A glutamate juts from a helix of coenzyme PQQ synthesis protein D (PqqD) from Bacteroidaceae, putting a charged group among the leucines and valines of the site this nanobody covers. The structures here are computed, and every statement about binding comes from a prediction for the interface, with nothing measured.

The target sequence: MYRVKPGYTLEDIAGQKVLMAPAIGTVDYTKMLVLSESAALVVNCLREKALSFDELVRVLLEEYEIDEATVSGELAVLLEQLDDLKILL

The starting nanobody: QVQLVESGGGLVQAGGSLRLSCAASESISSFNAMGWFRQAPGPEREFVATIYMSSGSTYYRNSVKGRFTISRDNAKNTVYLQMNNMKPEDTAVYYCAAARSIGLFHSGDYDYWGQGTQVTVSS

The predicted pose of the binder on its target:
């Protein structure tokens, strides 16, 4: 199961989806992550509740006309990137 | 601002090989990923291959695995697509694309695009 840590916010800045870390005191703009539109969809789902890998694949397949192998591969890369940045619980 | 220029397209016989190049106007290490898409006569650009700049990891559409290889040369700011054992169904305009954002599932997730180069595979 995957979940985004509490306090992360998703902002629309200059036409880009930007994930912002929770502020402790002053805002730290060096902790901004630029997401694609598809990644913003995934992150929003994971900000609301915990989802499995297969559930996330299903979300993407329902939203986009992409083959399952491509979705599974790219989703694994995205989740690894988020985990490396300590964004996931 | 960011410019991607494809080259190396042309006519090739079935079973032949062709190498595409995509030169970027800035350091390719500044991108999260670069990739190749193609558009046959018809409406859809289909994914071909992606390379992630940090890890060097590569991903391919199933129909080109084992035949196509994506690679990069950071010193030349260039990404390549080596296409071997080509088939008539590989005929398309091939586009280079790049993204700084993460989460790249389809063509709409890429930020920068080249002009395209025609590849034609004759039987």
């Amino acid at each position: 199961m995957y979940r985004v840590k509490p306090g992360y916010t998703l902002e629309d800045i200059a036409g880009q989806k930007v994930l912002m870390a929770p502020a402790i005191g002053t805002v730290d703009y060096t902790k901004m992550l630029v997401l694609s539109e598809s990644a913003a969809l995934v992150v929003n789902c994971l900000r609301e509740k915990a989802l499995s890998f297969d559930e996330l694949v299903r979300v993407l397949l329902e939203e986009y006309e992409i083959d399952e192998a491509t979705v599974s591969g790219e989703l694994a890369v995205l989740l690894e990137q988020l985990d490396d940045l300590k964004i996931l619980l | 601002q960011v410019q991607l220029v494809e080259s190396g397209g042309g006519l090739v016989q079935a079973g032949g090989s062709l190498r595409l190049s995509c030169a970027a106007s800035e350091s390719i290490s500044s991108f999260n990923a670069m990739g190749w898409f193609r558009q046959a006569p018809g409406p859809e650009r289909e994914f071909v291959a992606t390379i992630y700049m940090s890890s060097g990891s590569t991903y391919y559409r199933n129909s080109v695995k084992g035949r196509f290889t994506i690679s990069r040369d950071n010193a030349k700011n260039t990404v390549y697509l080596q296409m071997n054992n080509m088939k008539p169904e590989d005929t398309a305009v091939y586009y280079c694309a790049a993204a700084r954002s993460i989460g790249l599932f389809h063509s709409g997730d890429y930020d920068y695009w080249g002009q395209g180069t025609q590849v034609t595979v004759s039987s």

Numbering runs sequentially along each chain, with no antibody scheme. That glutamate is the target's Glu74, and the binder's CDR2 lies against its helix. CDR3 runs along the target's Leu33 to Ser36 loop and into a hydrophobic patch around Leu60 and Leu78. Each step swaps binder residues in the template, the best design so far.

## Step 1: Ser101 to Thr

Ser101, in CDR3, rests against the target's Val34 and Leu35. The predicted verdict on Thr is much worse binding. It keeps both neighbours, so the contacts don't explain the cost of the added methyl.

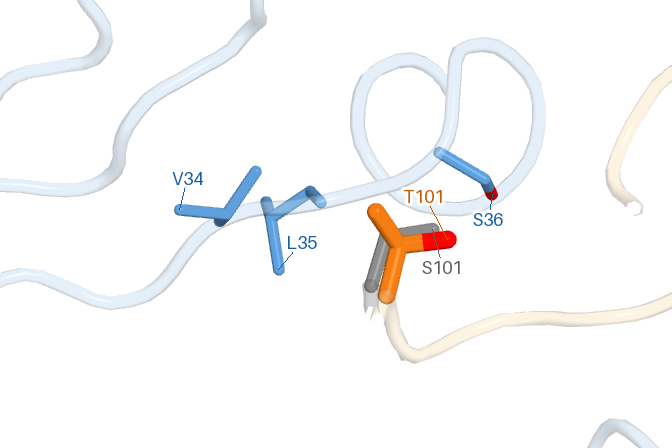
Ser101 to Thr, with the old side chain gray, the new one orange, and target Val34, Leu35 and Ser36 blue. Only one of the repeated predictions is pictured each time, with dashes for its possible hydrogen bonds; the text counts only contacts that most of the models share.

## Step 2: Gly103 to Ser

Gly103, further along CDR3, hydrogen-bonds through its backbone to the target's Ser36. Computed binding with Ser is far weaker, and the binder has no reliable placement. The loop probably needs glycine's small size or its backbone freedom here.

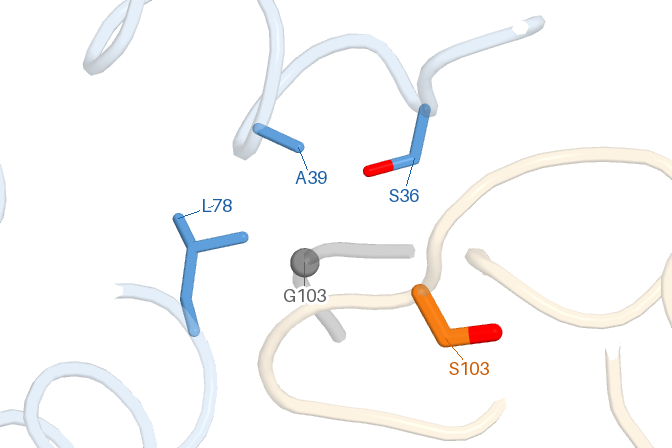
Gly103 to Ser, near target Ser36, Ala39 and Leu78.

## Step 3: Tyr59 to Ile

Tyr59 of CDR2 lies on the target's Gly73 and Val77. With Ile, the binder is predicted to hold more tightly, and this becomes the template. Ile59 covers target Gly73 and Glu74; the binder's Thr50 gains a hydrogen bond to Glu74, while its His106 leaves target Ile66. A shorter side chain may let CDR2 settle closer to the helix.

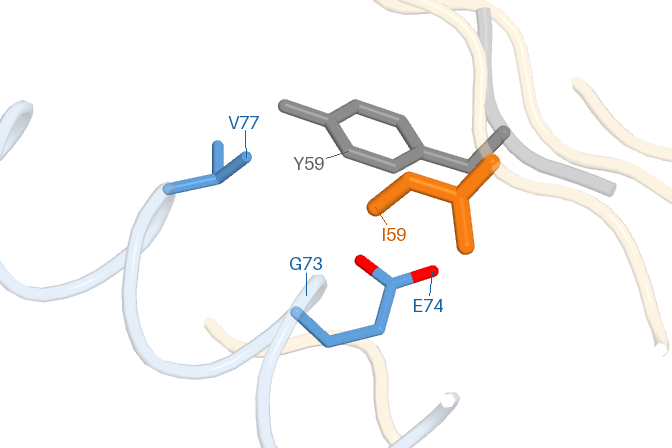
Tyr59 to Ile, with target Gly73, Glu74 and Val77.

## Step 4: Tyr52 to Val

Tyr52, also in CDR2, hydrogen-bonds to the target's Glu74 and leans on Val77. The verdict for Val is a large predicted loss, with no dependable pose. Valine has no hydroxyl for the carboxylate and probably lacks the reach to replace the ring.

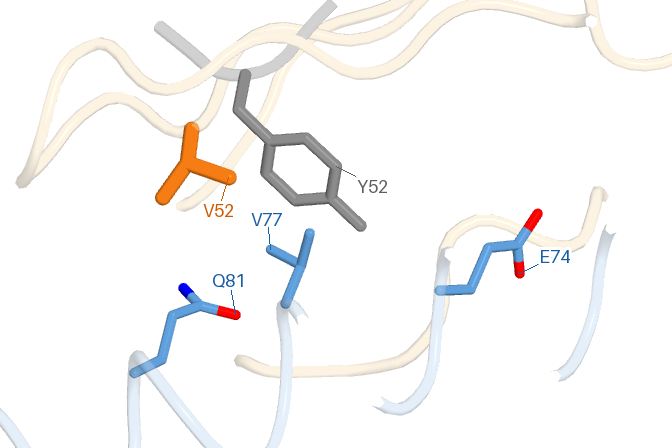
Tyr52 to Val, beside target Glu74, Val77 and Gln81.

## Step 5: Ile102 to Thr

Ile102 of CDR3 nestles among the target's Leu33, Leu35, Leu78 and Gln81, its backbone bonded to Val34 and Ser36. Binding with Thr computes as much weaker. The backbone bonds and the Leu33 and Leu35 contacts survive, but packing against Leu78 and Gln81 gives way to a hydrogen bond with Gln81. That bond apparently cannot repay the lost hydrophobic burial.

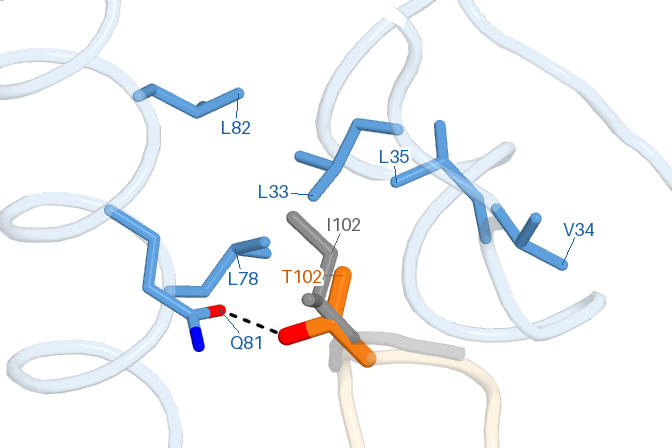
Ile102 to Thr, among target Leu33, Leu35, Leu78 and Gln81.

## Step 6: Phe105 to Tyr

Phe105 of CDR3 fills a pocket lined by the target's Ser38, Leu60, Glu74, Leu75 and Leu78. With Tyr, the binder is expected to hold more loosely. Tyr105 makes only a backbone hydrogen bond to Glu74, and the binder's Leu104 moves onto Ser38 and Leu60, while its Ile102 and Gly103 lose contacts. The loop seems to rearrange to avoid burying a hydroxyl among leucines.

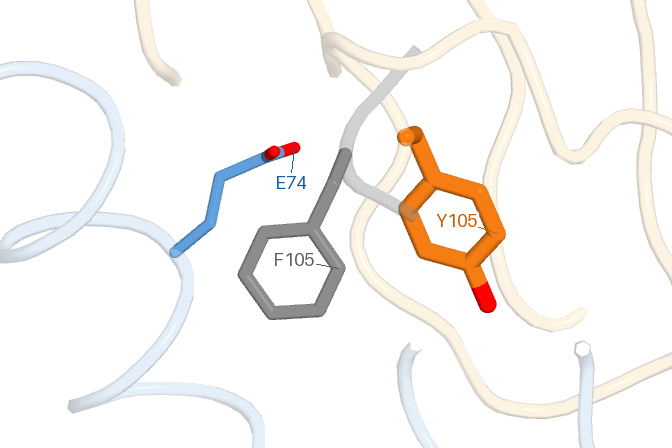
Phe105 to Tyr at target Glu74, with the old binder laid onto the new pose.

## Step 7: Asn32 to Met

Asn32, in CDR1, hydrogen-bonds to the target's Gln81. For Met, the modelled verdict is far poorer binding. Methionine only grazes Gln81, which suggests that the pairing of the two amides matters.

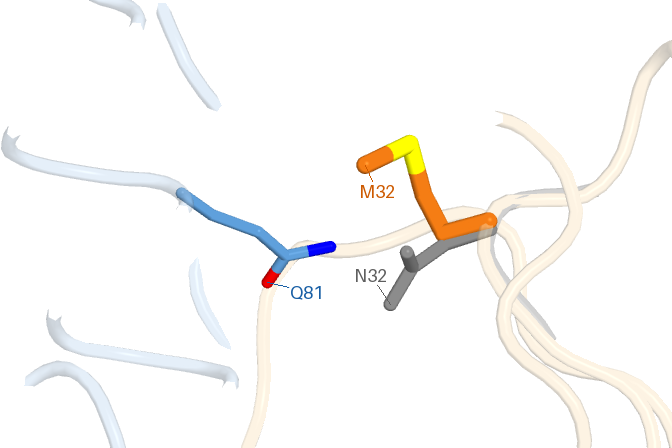
Asn32 to Met, next to target Gln81.

## Step 8: Gly103 to Tyr

Gly103 meets the target through its backbone bond to Ser36. The computation gives much weaker binding for Tyr, and no trustworthy arrangement of the complex. With serine also costly, there may be little room for any side chain.

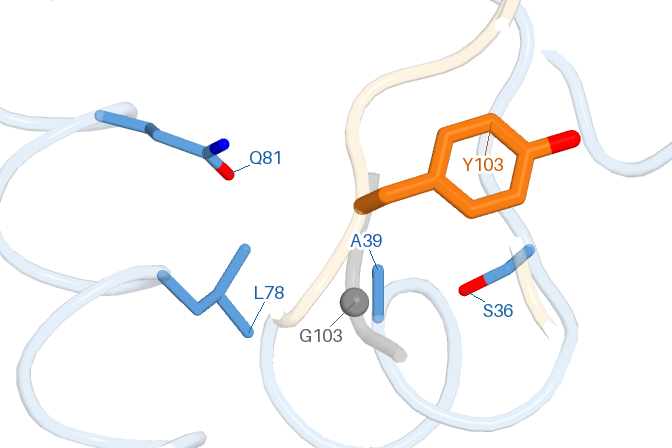
Gly103 to Tyr, with target Ser36, Ala39, Leu78 and Gln81.

## Step 9: Ile102 to Asn and Asp109 to Tyr

Ile102 sits among the target's leucines, while Asp109, late in CDR3, touches target Ser36 and hydrogen-bonds to Ser38. With both swaps, the predicted hold is far looser, and the pose is uncertain. A polar amide among leucines could be responsible, as could a bulky ring replacing the carboxylate; this step cannot separate them.

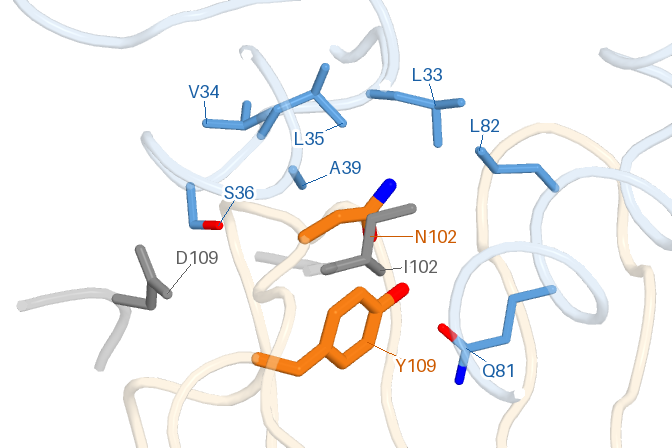
Ile102 to Asn and Asp109 to Tyr, near target Leu33, Leu35, Ser36 and Gln81.

## Step 10: Tyr52 to Lys

Tyr52 spans the target's Glu74 and Val77. The predicted verdict on Lys is much worse binding, without a settled pose. Lysine could in principle pair with the glutamate, but a flexible charged chain seems a poor substitute for a rigid ring bearing a hydroxyl.

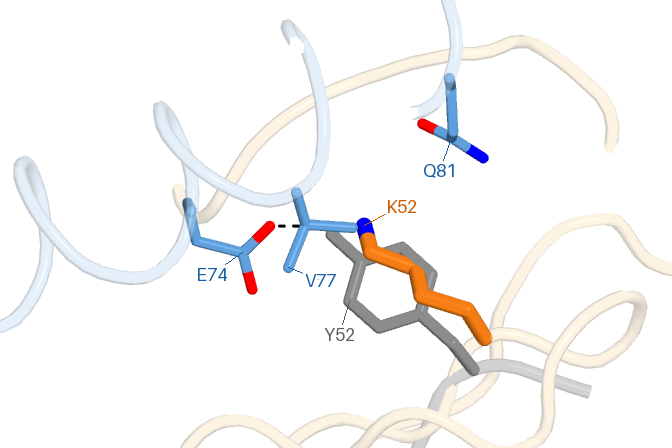
Tyr52 to Lys, beside target Glu74, Val77 and Gln81.

## Step 11: Phe105 to Ser

Phe105 occupies the pocket around the target's Leu60, Leu75 and Leu78. Computed affinity falls steeply with Ser, and the binder cannot be placed with confidence. A small polar side chain presumably leaves those leucines uncovered.

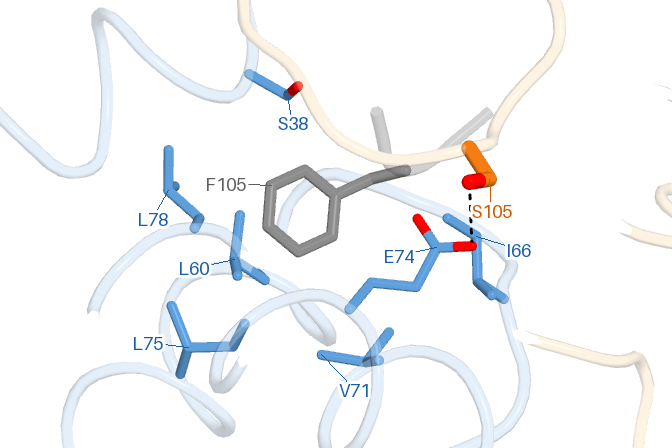
Phe105 to Ser, among target Ser38, Leu60, Glu74, Leu75 and Leu78.

## Step 12: His106 to Phe

His106 of CDR3 hydrogen-bonds to the target's Ser38 and rests on Tyr64. With Phe, the binder is predicted to grip more tightly, and the swap joins Ile59 in the template. Phe106 gives up the Ser38 bond but contacts target Tyr64, Ile66, Thr70, Val71 and Glu74, adding a backbone bond to Glu74. A nonpolar ring probably suits this largely hydrophobic surface better.

The surroundings shift too. The binder's Phe47, Thr50 and Tyr60 gain contacts with target Ile66, Glu74 and Thr70 respectively, while its Ser101 and Ile102 loosen from Val34, and Ile102 leaves Gln81. In the new template's model, the binder's Leu104 occupies the pocket that Phe105 held.

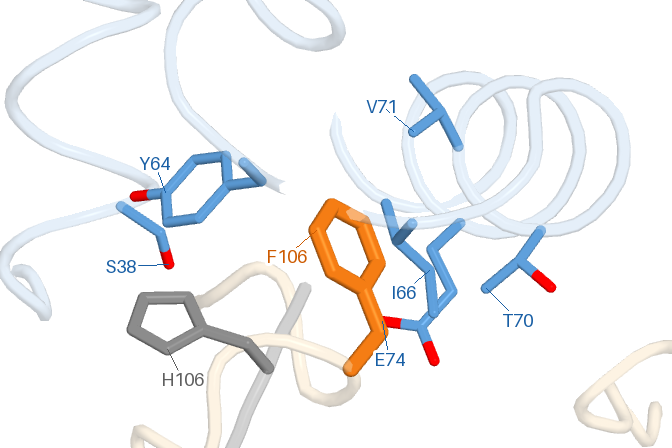
His106 to Phe, with target Ser38, Tyr64, Ile66, Thr70, Val71 and Glu74.

## Step 13: Ile102 to Asn and Leu104 to Tyr

Ile102 now touches the target's Leu78 and bonds through its backbone to Ser36; Leu104 lies against target Ser38, Leu60, Glu74 and Leu78. The verdict on the pair is a large predicted loss, with no reliable pose. Added polarity at 102 or added bulk at 104 could each disturb the hydrophobic packing.

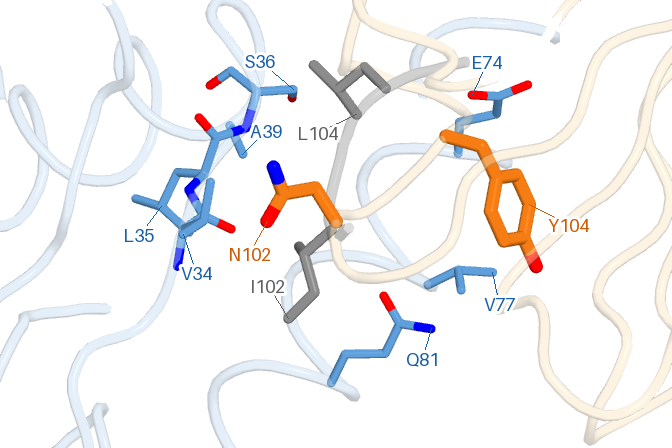
Ile102 to Asn and Leu104 to Tyr, laid onto the earlier design's pose, near target Leu35, Ser36, Glu74 and Gln81.

## Step 14: Tyr52 to Phe and Phe106 to Tyr

Tyr52 hydrogen-bonds to the target's Glu74, and Phe106 lies between that residue and target Tyr64. Binding computes as far weaker for the pair, and no convincing complex emerges. One swap removes a bonding hydroxyl and the other adds a hydroxyl in mostly nonpolar surroundings, so either may be to blame.

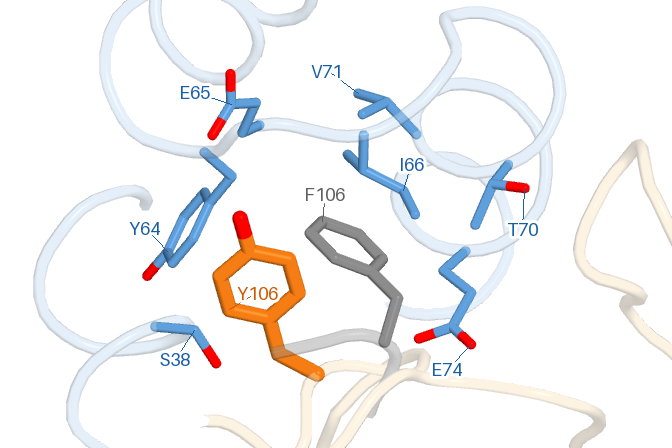
Phe106 to Tyr, laid onto the earlier design's pose, with target Tyr64, Ile66, Thr70, Val71 and Glu74.

## Step 15: Leu104 to Arg and Phe105 to Leu

Leu104 covers the target's Leu60 and Leu78, while Phe105 offers just a backbone bond to target Glu74. With these swaps, the expected hold is much looser and the placement unresolved. Burying arginine's charge is the likelier problem, though neither swap is tested alone.

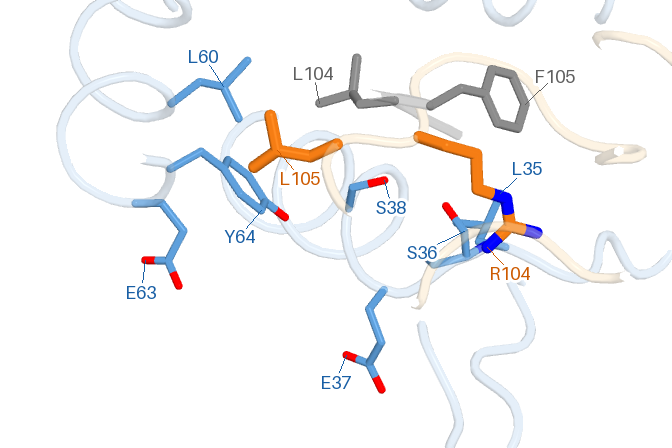
Leu104 to Arg and Phe105 to Leu, laid onto the earlier design's pose, near target Ser36, Ser38, Leu60 and Tyr64.

## Step 16: Ser101 to Ala

Ser101 by now only brushes the target's Val34. The predicted verdict on Ala is roughly steady binding, so the template stays. Ala101 makes no lasting target contact, though the binder's Ile102 regains target Gln81. The serine hydroxyl appears dispensable.

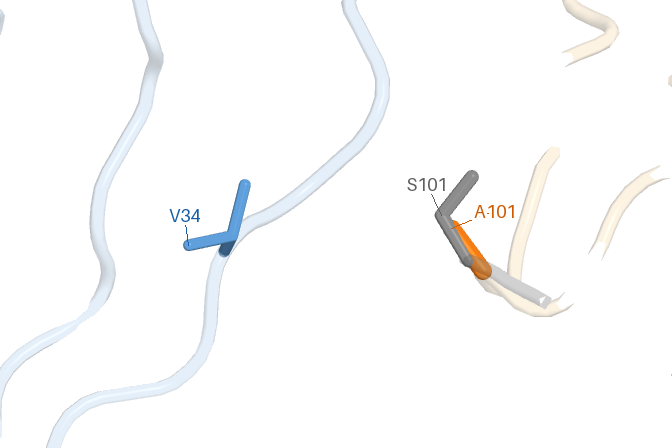
Ser101 to Ala, beside target Val34.

## Step 17: Ser101 to Ala and Tyr110 to Ala

Ser101 skims the target's Val34, and Tyr110, also in CDR3, has no consistent target contact. Computed binding is tighter, and both swaps enter the template. Ala101 now sits against target Val34 and Leu35, while Ala110 stays off the interface. The binder's Thr50 and Asp109 lose hydrogen bonds to target Glu74 and Ser36 respectively, and its Ile102 leaves Leu78.

Since Ala101 alone changes little, the gain seems to need Ala110, by itself or in combination. Removing the ring may let the loop settle differently, but the contacts don't establish why it helps.

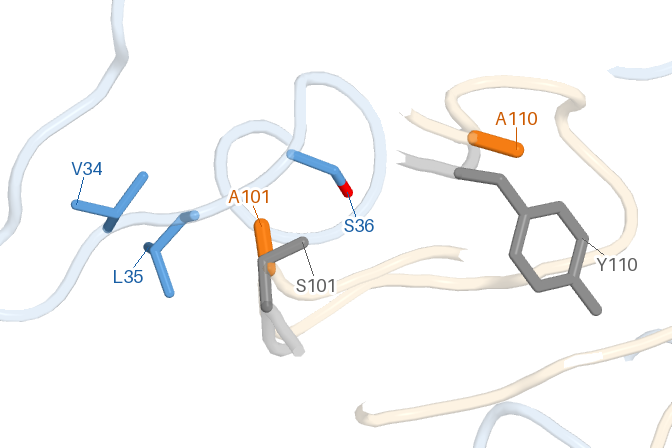
Ser101 to Ala and Tyr110 to Ala, with target Val34, Leu35 and Ser36.

## Step 18: Thr50 to Tyr

Thr50 of CDR2 rests against the target's Glu74. With Tyr, the binder is predicted to hold far more loosely. Tyr50 keeps that contact and adds a hydrogen bond to Glu74, and the binder's Asp109 gains one to target Ser38. However, its Tyr52 loses packing against Glu74, and its Ile59 and Tyr60 let go of target Thr70. The large ring probably wedges its neighbours off the helix.

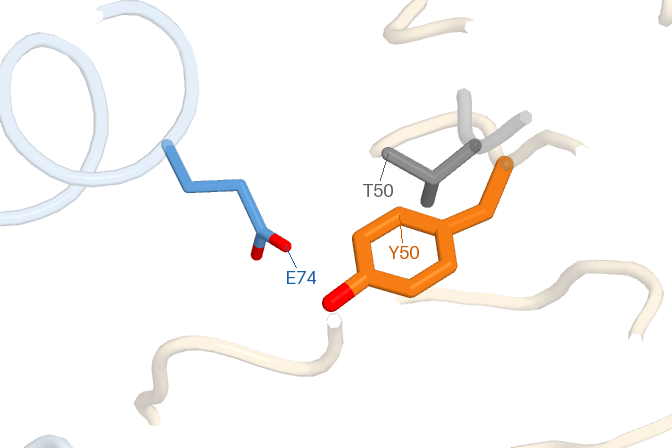
Thr50 to Tyr, at target Glu74.

## Step 19: Ala101 to Thr

Ala101 touches the target's Val34 and Leu35. The modelled verdict on Thr is essentially unchanged binding, and the template keeps Ala. Thr101 also reaches target Ser36, while the binder's Thr50 slips off Glu74. Threonine is very costly in step 1, so tolerance here apparently depends on the rest of the binder.

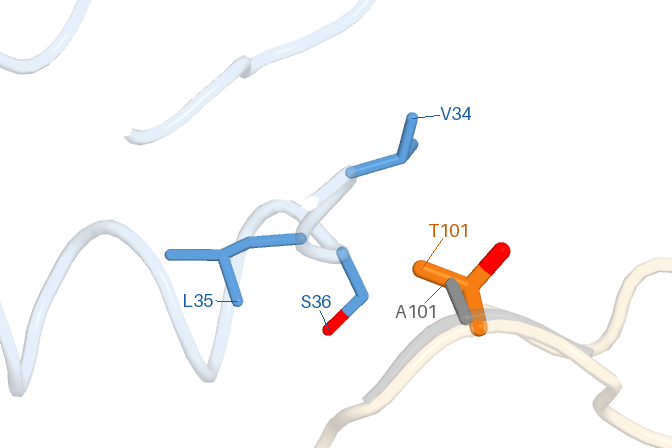
Ala101 to Thr, with target Val34, Leu35 and Ser36.

## The resulting design

The best design carries Tyr59 to Ile, Ser101 to Ala, His106 to Phe and Tyr110 to Ala, and is predicted to bind far better than the start, with a confidently modelled interface.

Its sequence: QVQLVESGGGLVQAGGSLRLSCAASESISSFNAMGWFRQAPGPEREFVATIYMSSGSTIYRNSVKGRFTISRDNAKNTVYLQMNNMKPEDTAVYYCAAARAIGLFFSGDADYWGQGTQVTVSS

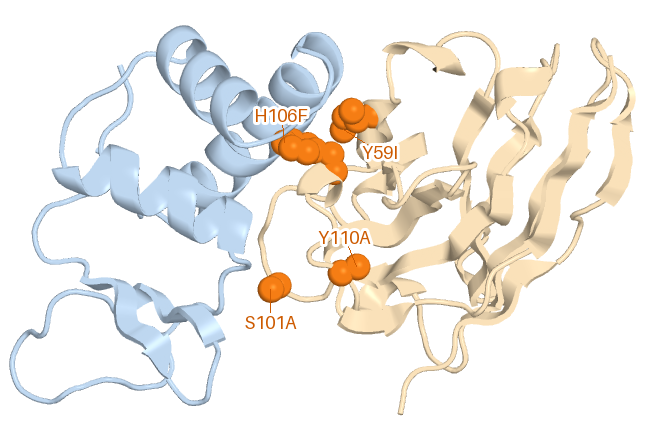
The whole final complex, with the target pale blue, the binder pale orange and the side chains that differ from the start as orange spheres.

## What PqqD wants from a binder

The predictions favor a hydrophobic CDR3 held by backbone hydrogen bonds to the target's Ser36, Ser38 and Glu74. The binder's Ile102 covers target Leu33 and Leu35, its Leu104 sits between Leu60 and Leu78, and its Phe106 lies against Tyr64, Ile66 and Val71. Glycine is preferred at 103, and phenylalanine at 105, at least while that residue fills the pocket. Small side chains suit 101 in the later designs, with alanine there favored alongside alanine at 110.

Along the target helix, they favor the binder's Tyr52 bonded to Glu74 and its Asn32 bonded to Gln81, with compact residues such as Thr50 and Ile59 nearby. On the other side, the binder's Asp109 bonds to the backbone of target Glu37 and Ser38.

They argue against polar swaps in the hydrophobic stretch of CDR3, a side chain at 103, bulk at 50, and replacing Tyr52 or Asn32. A new hydrogen bond that comes at the expense of packing, as with Thr102 or Tyr50, is predicted to be a poor trade.